User: The target is elongation factor P from asterids, possibly a single domain.

Target sequence: MEPDTYSQLEVPRHLFGESLVYLQDDMKVTVQLYDERPMSVSIPNRVTCTVAEAAQALKGSGPTPYKKVLLDNGLTVQVPAHIFAGDKIIVSTSDNSYVGRA

Starting antibody Fv, numbered sequentially along its heavy (H:) and light (L:) chains: VH: EVQLQESGPGLVQPSQSLSITCTVSGFSGSIPFLHWVRQSPGKGLEWLGVIIPLSIKSYNAAFISRLSISKDNSKSQVFFKMNSLQTNDTAIYFCVRELGPYVPFKYWGQGTLVTVSA VL: DVLMTQTPLSLPVSLGDQASISCRSSQTLLDSDGNNLLEWYLQKPGQSPKLLIYKASNLKSGVPDRFSGSGSGTDFTLKISRVEAADLGVYYCFQSNDISPTFGGGTKLEIK

The predicted pose of the binder on its target:
């Protein structure tokens, strides 16, 4: 795997905006430069995340095919009920949604 | 349970460098967000900097010329180095973990006292 | 940098009193999602700071409901409805809406 984002380039964290939560070591990111300064960054549209906490389905909520879980990166996403802590899932970074199991 | 432990030199002479290691236990893989905060009697709490995935760093502007933060995910360790210490750098130094932008500083180390004295 | 100004610096109280601590920021702490990225911490002697409130008004699990946080934008308040001995210590507000997070100067809650 080739890191093409930065080995010697300092990228300000604010350029990631809300995408900051998805950053992982070894992730490939795209950095746009102007006069050798970072101007914008982009991350992959889909990333694999690990579930940190998964609550049990709520009683009396009716048929609920999805539940909220907390990921290791602090993000909360809705996932199918069969997803548990420790599972790896694929998340769409554009809308913070569950895509599937990894 | 995530736990953080600082290991530092205790006593340092003026103009010398400070090195502190933060060891993260109860966590495996890439260290996501780890901050350094210090506390001095006269100034209270000061945020010093952060290292995040891809070894991206952000430093407090007052310290940027003499501060370096690095990490080794295989050892679950984050390294804090600050050069050119003066007596007013005497403080308790903490490593602190954040999960993400909406999850605050939940995990604090116990802190390590660093005294800068001739 | 976002300047965080806490008042008062020292707040002497009797047990059972209501306490109110103010935190003012030099820039808005409201993010694009409508969240105020303002936290309150309590530090007791010899301990690391402990989170009490996040996003200005949300109590951390286990924090008694006599604590409340309010405010938006640049003006925030922490209230304790009835102070107990366990509430004594130094309170810090903290913002994480800017590139460099900053703490307020602290408010010492102490017995008068």
């Amino acid at each position: 795997m080739e890191p093409d984002t930065y080995s010697q380039l300092e990228v300000p964290r604010h350029l990631f905006g809300e995408s900051l939560v998805y950053l992982q070591d070894d992730m490939k990111v795209t950095v746009q430069l102007y006069d050798e300064r970072p101007m914008s960054v982009s991350i992959p549209n889909r990333v694999t995340c690990t579930v940190a906490e998964a609550a049990q389905a709520l009683k009396g909520s009716g048929p609920t095919p999805y539940k909220k879980v907390l990921l290791d990166n602090g993000l909360t996403v809705q996932v199918p009920a069969h997803i548990f802590a420790g599972d790896k899932i694929i998340v769409s970074t554009s809308d913070n949604s569950y895509v599937g199991r990894a | 349970e995530v736990q953080l432990q600082e290991s530092g030199p205790g006593l340092v002479q003026p103009s010398q460098s400070l090195s502190i290691t933060c060891t993260v236990s109860g966590f495996s893989g890439s260290i996501p967000f780890l901050h350094w905060v210090r506390q001095s009697p006269g100034k209270g709490l000061e945020w010093l900097g952060v290292i995040i995935p891809l070894s991206i760093k952000s430093y407090n502007a007052a310290f940027i010329s003499r501060l370096s933060i690095s990490k080794d995910n295989s050892k679950s360790q984050v390294f804090f180095k600050m050069n050119s210490l003066q007596t007013n750098d005497t403080a308790i130094y903490f490593c602190v973990r954040e999960l993400g932008p909406y999850v605050p500083f939940k995990y604090w180390g116990q802190g390590t006292l660093v005294t800068v004295s001739a | 940098d976002v300047l965080m100004t806490q008042t008062p610096l020292s707040l002497p109280v009797s047990l059972g009193d209501q306490a109110s601590i103010s935190c003012r920021s030099s820039q808005t702490l409201l993010d694009s999602d409508g969240n105020n990225l303002l936290e309150w911490y309590l530090q007791k002697p010899g301990q690391s700071p402990k989170l009490l409130i996040y996003k200005a008004s949300n109590l951390k699990s286990g924090v008694p409901d006599r604590f409340s946080g309010s405010g938006s934008g640049t003006d925030f308040t922490l209230k304790i409805s009835r102070v107990e001995a366990a509430d004594l210590g130094v309170y810090y507000c903290f913002q994480s809406n800017d590139i460099s997070p900053t703490f307020g100067g602290g408010t010492k809650l102490e017995i008068k």

All structures and outcomes here are computed, not measured. What does H:L54H/H:E98P/H:P101D do in the first round?

Advisor: Predicted affinity falls. Originally, H:Leu54 touches target Asp25 and Val29 and hydrogen-bonds to Asp25 through its backbone, H:Glu98 grazes target Arg13, and H:Pro101 rests on target Val21. The variant cannot be placed reliably, and no single substitution can be blamed.

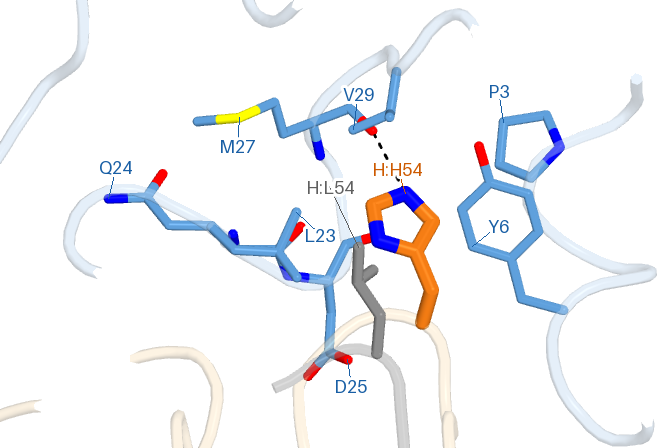
H:L54H near target Asp25 and Val29, with the old side chain gray, the new one orange and target residues blue. Only one of the repeated predictions is pictured each time, with dashes for its possible hydrogen bonds; the description keeps to bonds found in a majority of the models.

User: What about H:I56L?

Advisor: Predicted affinity holds steady, so the starting design stays. Both side chains lie against target Phe16, which apparently accepts either hydrophobic shape.

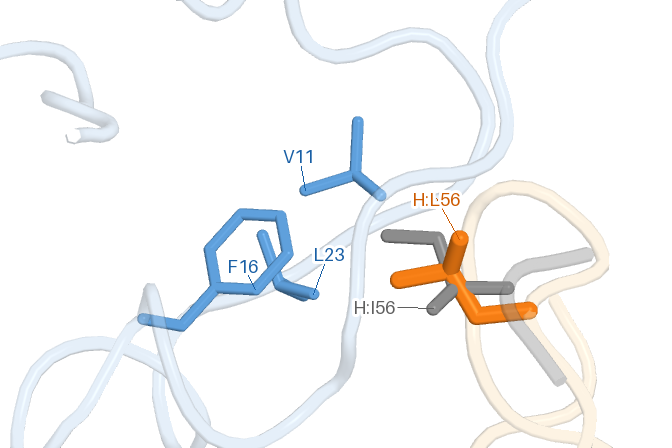
H:I56L with target Val11, Phe16 and Leu23.

User: And H:S58D?

Advisor: The modelled interface improves, making this the best design so far. Serine only brushes target Arg13, whereas aspartate sits against it and forms a salt bridge, the likely source of the gain. H:Pro53 also picks up target Asp25.

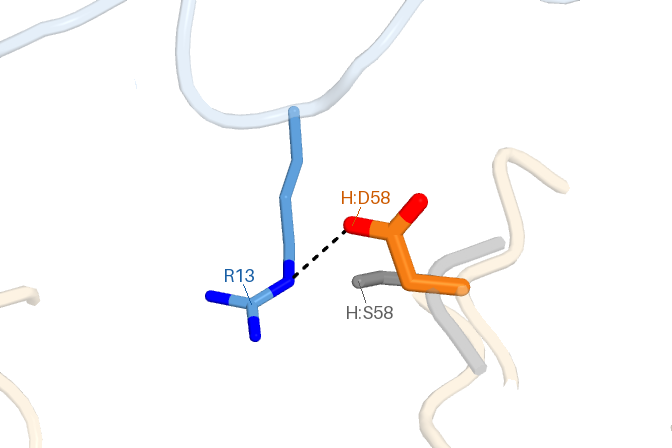
H:S58D beside target Arg13.

User: What happens on adding H:V50H?

Advisor: Predicted affinity is about the same, and valine stays. Histidine turns a marginal contact with target Arg13 into packing and a hydrogen bond. That arginine also gains contact with H:Phe33 and a salt bridge to H:Glu98, but parts from H:Asp58, while H:Ser30 loses its hydrogen bond to target Asp25. Gains and losses seem to cancel.

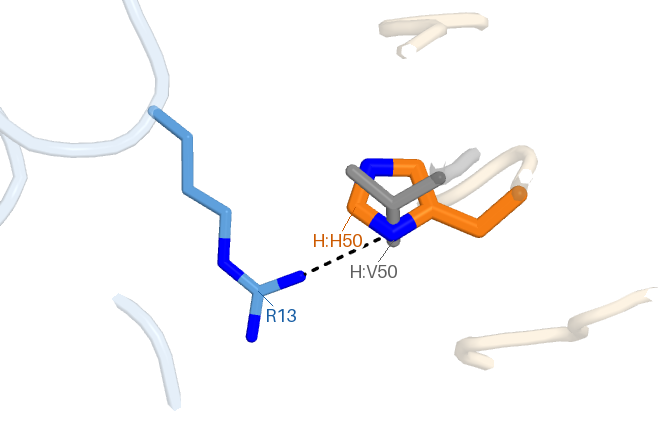
H:V50H beside target Arg13.

User: How does H:S30N/H:F33I/H:P53F fare?

Advisor: Predicted affinity falls sharply. Beforehand, H:Ser30 hydrogen-bonds to target Asp25, H:Phe33 meets target Leu20, and H:Pro53 lies along target Leu23, Gln24 and Asp25. Reshaping these together may spoil the fit, but no trustworthy pose shows how.

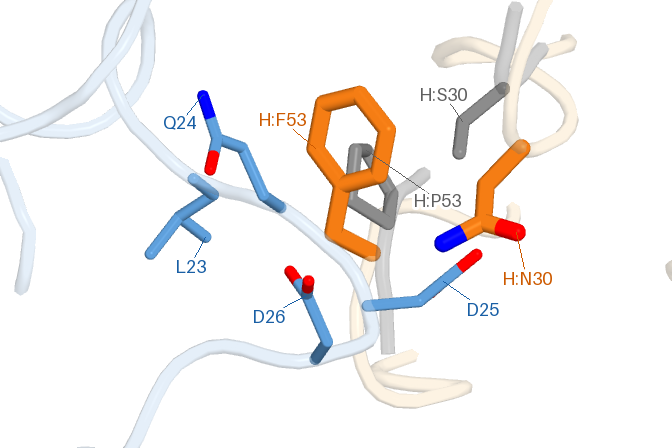
H:P53F and H:S30N with target Leu23 through Asp26.

User: Next is H:P32N/H:Y102R/H:V103T.

Advisor: Predicted affinity rises, and all three are carried forward. None of the old residues touches the target consistently. Now H:Asn32 hydrogen-bonds to target Asp25, H:Arg102 just reaches the oppositely charged target Glu18, and H:Thr103 skims target Gly74, against which H:Leu99 also settles. The round cannot separate their contributions.

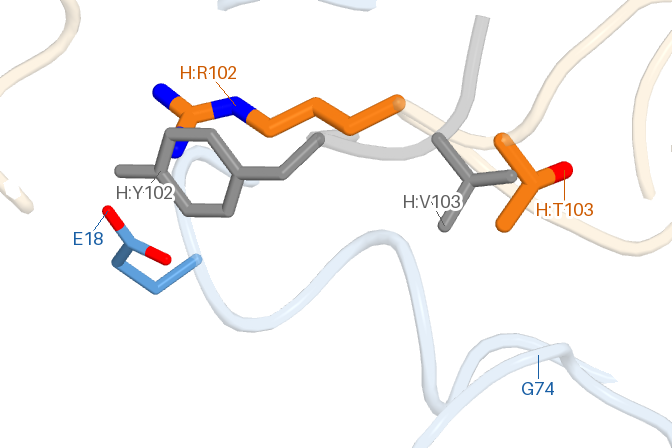
H:Y102R and H:V103T with target Glu18 and Gly74.

User: What follows from H:N32E?

Advisor: The modelled interface deteriorates. Glutamate loses the hydrogen bond to target Asp25 and only grazes target Leu23 and Gln24. Its negative charge may be unwelcome near that aspartate.

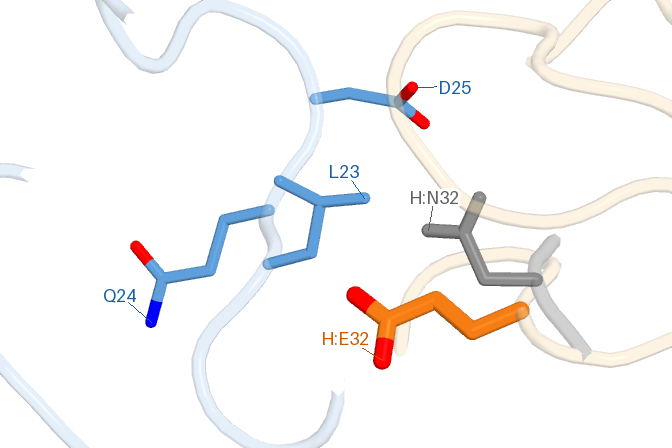
H:N32E with target Leu23, Gln24 and Asp25.

User: And H:N32S?

Advisor: There is little change in predicted affinity, so asparagine remains. Serine has no stable target contact, though H:Ile52 gains target Leu23 and H:Ile56 gains target Arg13. The asparagine's hydrogen bond thus looks dispensable, which points toward charge or size as glutamate's problem.

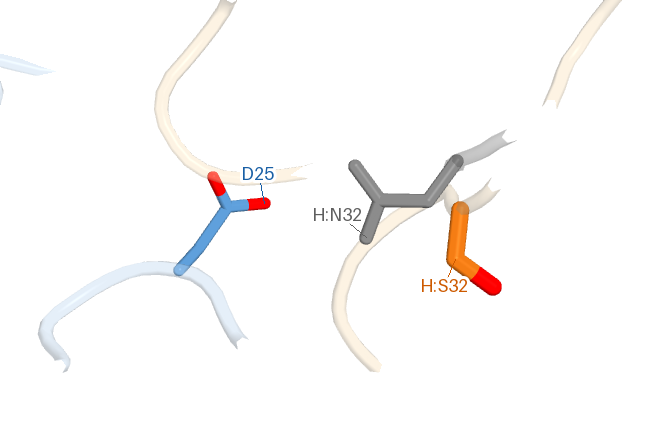
H:N32S near target Asp25.

User: What does H:G100Q do?

Advisor: Predicted affinity falls. Glycine scarcely reaches target Asn73, while glutamine contacts target Asn73 and Gly74 and hydrogen-bonds to the backbone of target Asp72. L:Ile99 gains target His14, but H:Leu99 loses target Gly74. That loss, or a need for glycine's flexibility, may outweigh the additions.

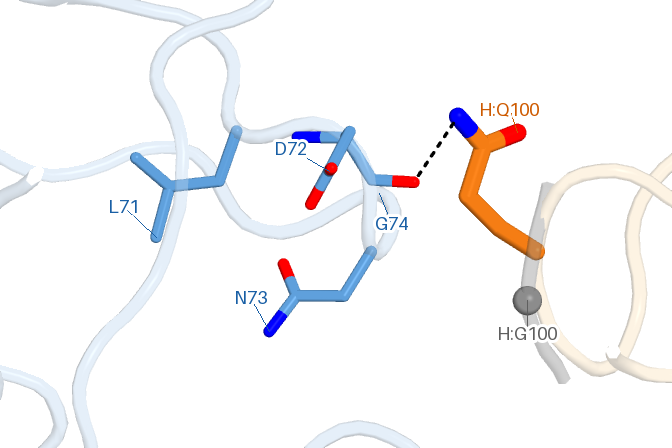
H:G100Q with target Asp72, Asn73 and Gly74.

User: How about H:S30T/H:F33L/H:D58S?

Advisor: The modelled interface deteriorates badly, leaving no dependable pose. The replaced residues supply a hydrogen bond to target Asp25, aromatic contact with target Leu20 and the salt bridge to target Arg13. Undoing the favorable H:S58D plausibly contributes, though its share is unknown.

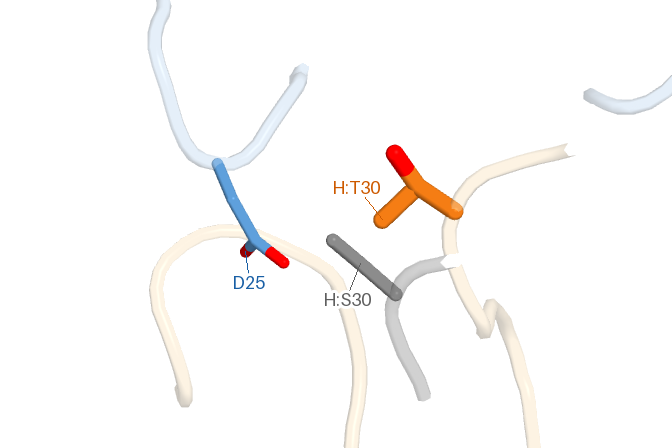
H:S30T beside target Asp25.

User: In the light chain, what does L:I99W do?

Advisor: Predicted affinity stays level, and isoleucine is retained. Tryptophan keeps the backbone hydrogen bond to target Arg13 and spreads over target Arg13, His14 and Leu20, while H:Asp58 gains a hydrogen bond to that arginine's backbone. The contacts do not explain the lack of benefit.

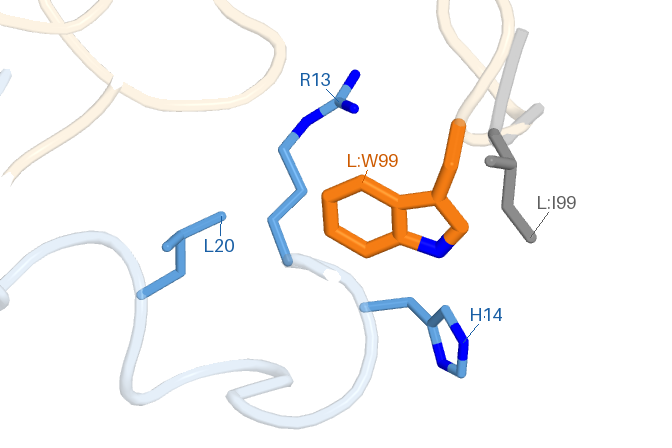
L:I99W with target Arg13, His14 and Leu20.

User: And H:P101M?

Advisor: Here predicted affinity falls. Proline rests on target Leu20 and Val21, and methionine trades Val21 for target Arg13. H:Ile52 gains target Leu20, but H:Phe33, H:Pro53 and H:Leu99 lose target Leu20, Asp25 and Gly74, respectively. Proline's rigid ring may hold the loop in a shape that supports the wider interface.

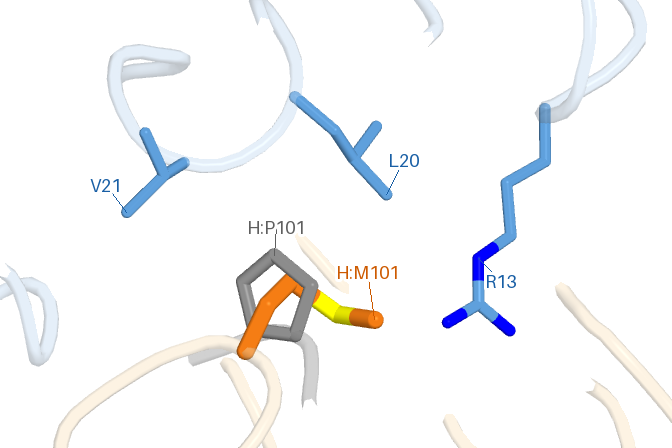
H:P101M with target Arg13, Leu20 and Val21.

User: What comes of H:P53K/H:L54I/L:S32D?

Advisor: Predicted affinity falls steeply, and the variant's placement is uncertain. In the best design so far, H:Pro53 and H:Leu54 together cover target Leu23 through Asp26 and Val29, while L:Ser32 brushes target Glu18. Disturbed packing or repulsion from that glutamate could be responsible, but neither is isolated.

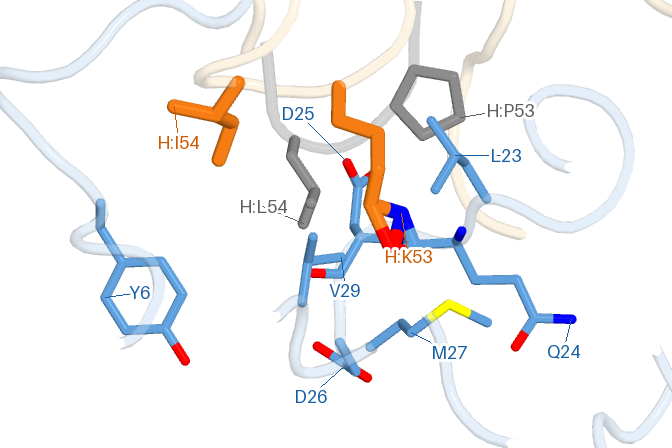
H:P53K and H:L54I with target Leu23, Gln24, Asp25 and Val29.

User: What about L:I99Q?

Advisor: Predicted affinity hardly moves, so isoleucine stays. Glutamine loses the backbone hydrogen bond and only skims target Arg13. Together with the tryptophan result, this suggests a tolerant position.

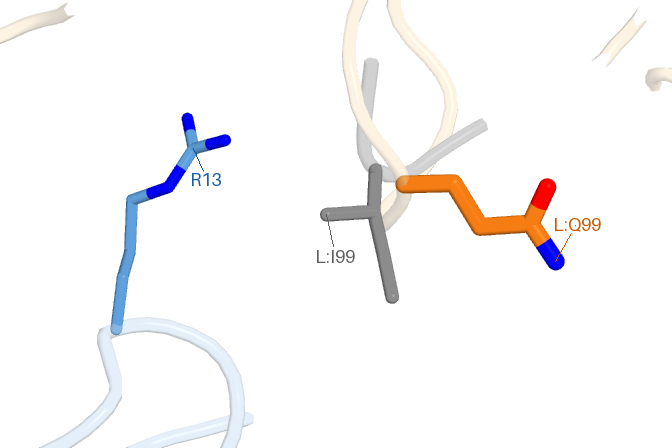
L:I99Q beside target Arg13.

User: How does H:G29L turn out?

Advisor: Predicted affinity rises markedly, and the substitution is kept. Glycine has no consistent target contact, and leucine merely grazes target Asp25, but its neighbors rearrange. H:Ser30 exchanges its earlier hydrogen bond to that aspartate for one between their backbones, and H:Ile31 settles against target Gln24 and Asp72. H:Asn32 loses its hydrogen bond to target Asp25, and H:Pro53 its packing there. Replacing flexible glycine may favor a loop shape that fits better.

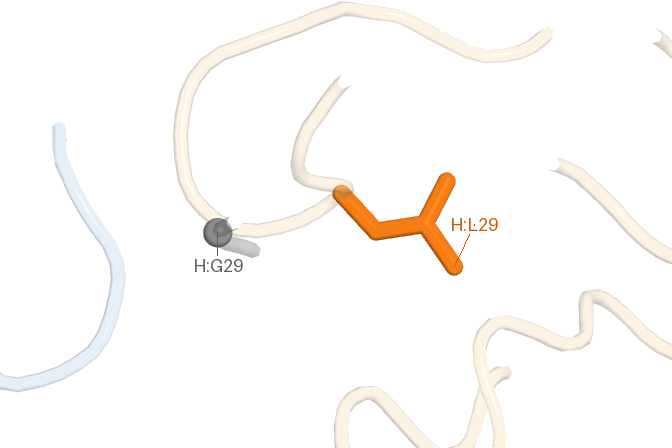
H:G29L, with the old binder laid onto the new pose.

User: And H:S30T on its own?

Advisor: Predicted affinity is essentially unchanged, and serine remains. Threonine keeps both the packing and the backbone hydrogen bond with target Asp25, as suits an interaction made through the main chain. The loop's contacts differ from those in the earlier triple substitution, so threonine's role there stays unresolved.

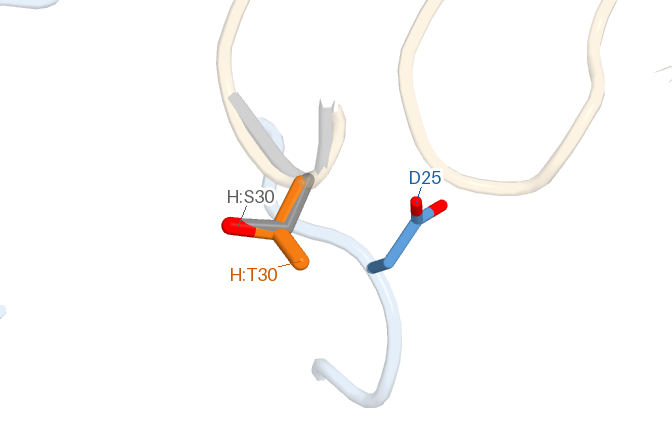
H:S30T with target Asp25.

User: Which design is best overall, and what does this target want?

Advisor: The best carries H:G29L/H:P32N/H:S58D/H:Y102R/H:V103T, with predicted affinity far above the start and a confidently modelled interface.

Its sequence: VH: EVQLQESGPGLVQPSQSLSITCTVSGFSLSINFLHWVRQSPGKGLEWLGVIIPLSIKDYNAAFISRLSISKDNSKSQVFFKMNSLQTNDTAIYFCVRELGPRTPFKYWGQGTLVTVSA VL: DVLMTQTPLSLPVSLGDQASISCRSSQTLLDSDGNNLLEWYLQKPGQSPKLLIYKASNLKSGVPDRFSGSGSGTDFTLKISRVEAADLGVYYCFQSNDISPTFGGGTKLEIK

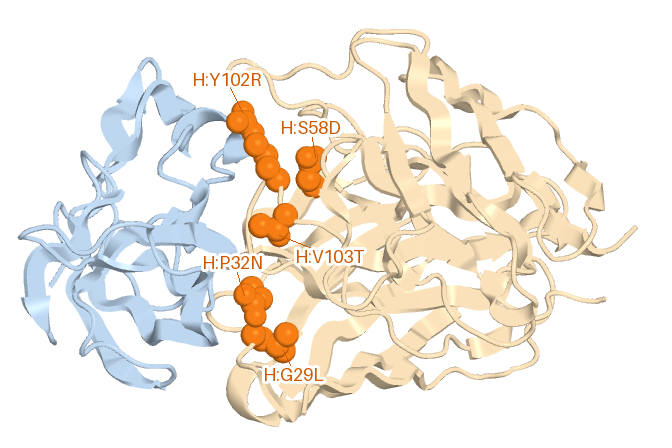
The final complex, target pale blue and binder pale orange, with side chains that differ from the start as orange spheres.

The predictions favor a heavy-chain interface built around target Asp25, which takes hydrogen bonds from H:Asn73 and the backbones of H:Ser30 and H:Leu54, plus a salt bridge from H:Lys71. Serine or threonine serves at H:30. Leucine at H:29 seems to help indirectly, in a loop where H:Ile31 meets target Gln24 and Asp72 and H:Asn32 hydrogen-bonds to the latter's backbone.

They also favor hydrophobic cover nearby: H:Phe33 and H:Pro101 on target Leu20, the proline also on target Val21, H:Pro53 and H:Leu54 around target Leu23, and isoleucine or leucine at H:56 on target Phe16. H:Leu99 and H:Thr103 lie against target Gly74. Aspartate is preferred to serine at H:58, facing target Arg13, although the final model shows packing there without the salt bridge.

The predictions disfavor glutamate at H:32, glutamine at H:100 and methionine at H:101. Every combination altering H:Phe33, H:Pro53 or H:Leu54 also fares poorly, though individual blame is uncertain. Extra contacts from H:50 or L:99 bring no predicted gain, so preserving the fit of the loops appears to matter more than adding contacts.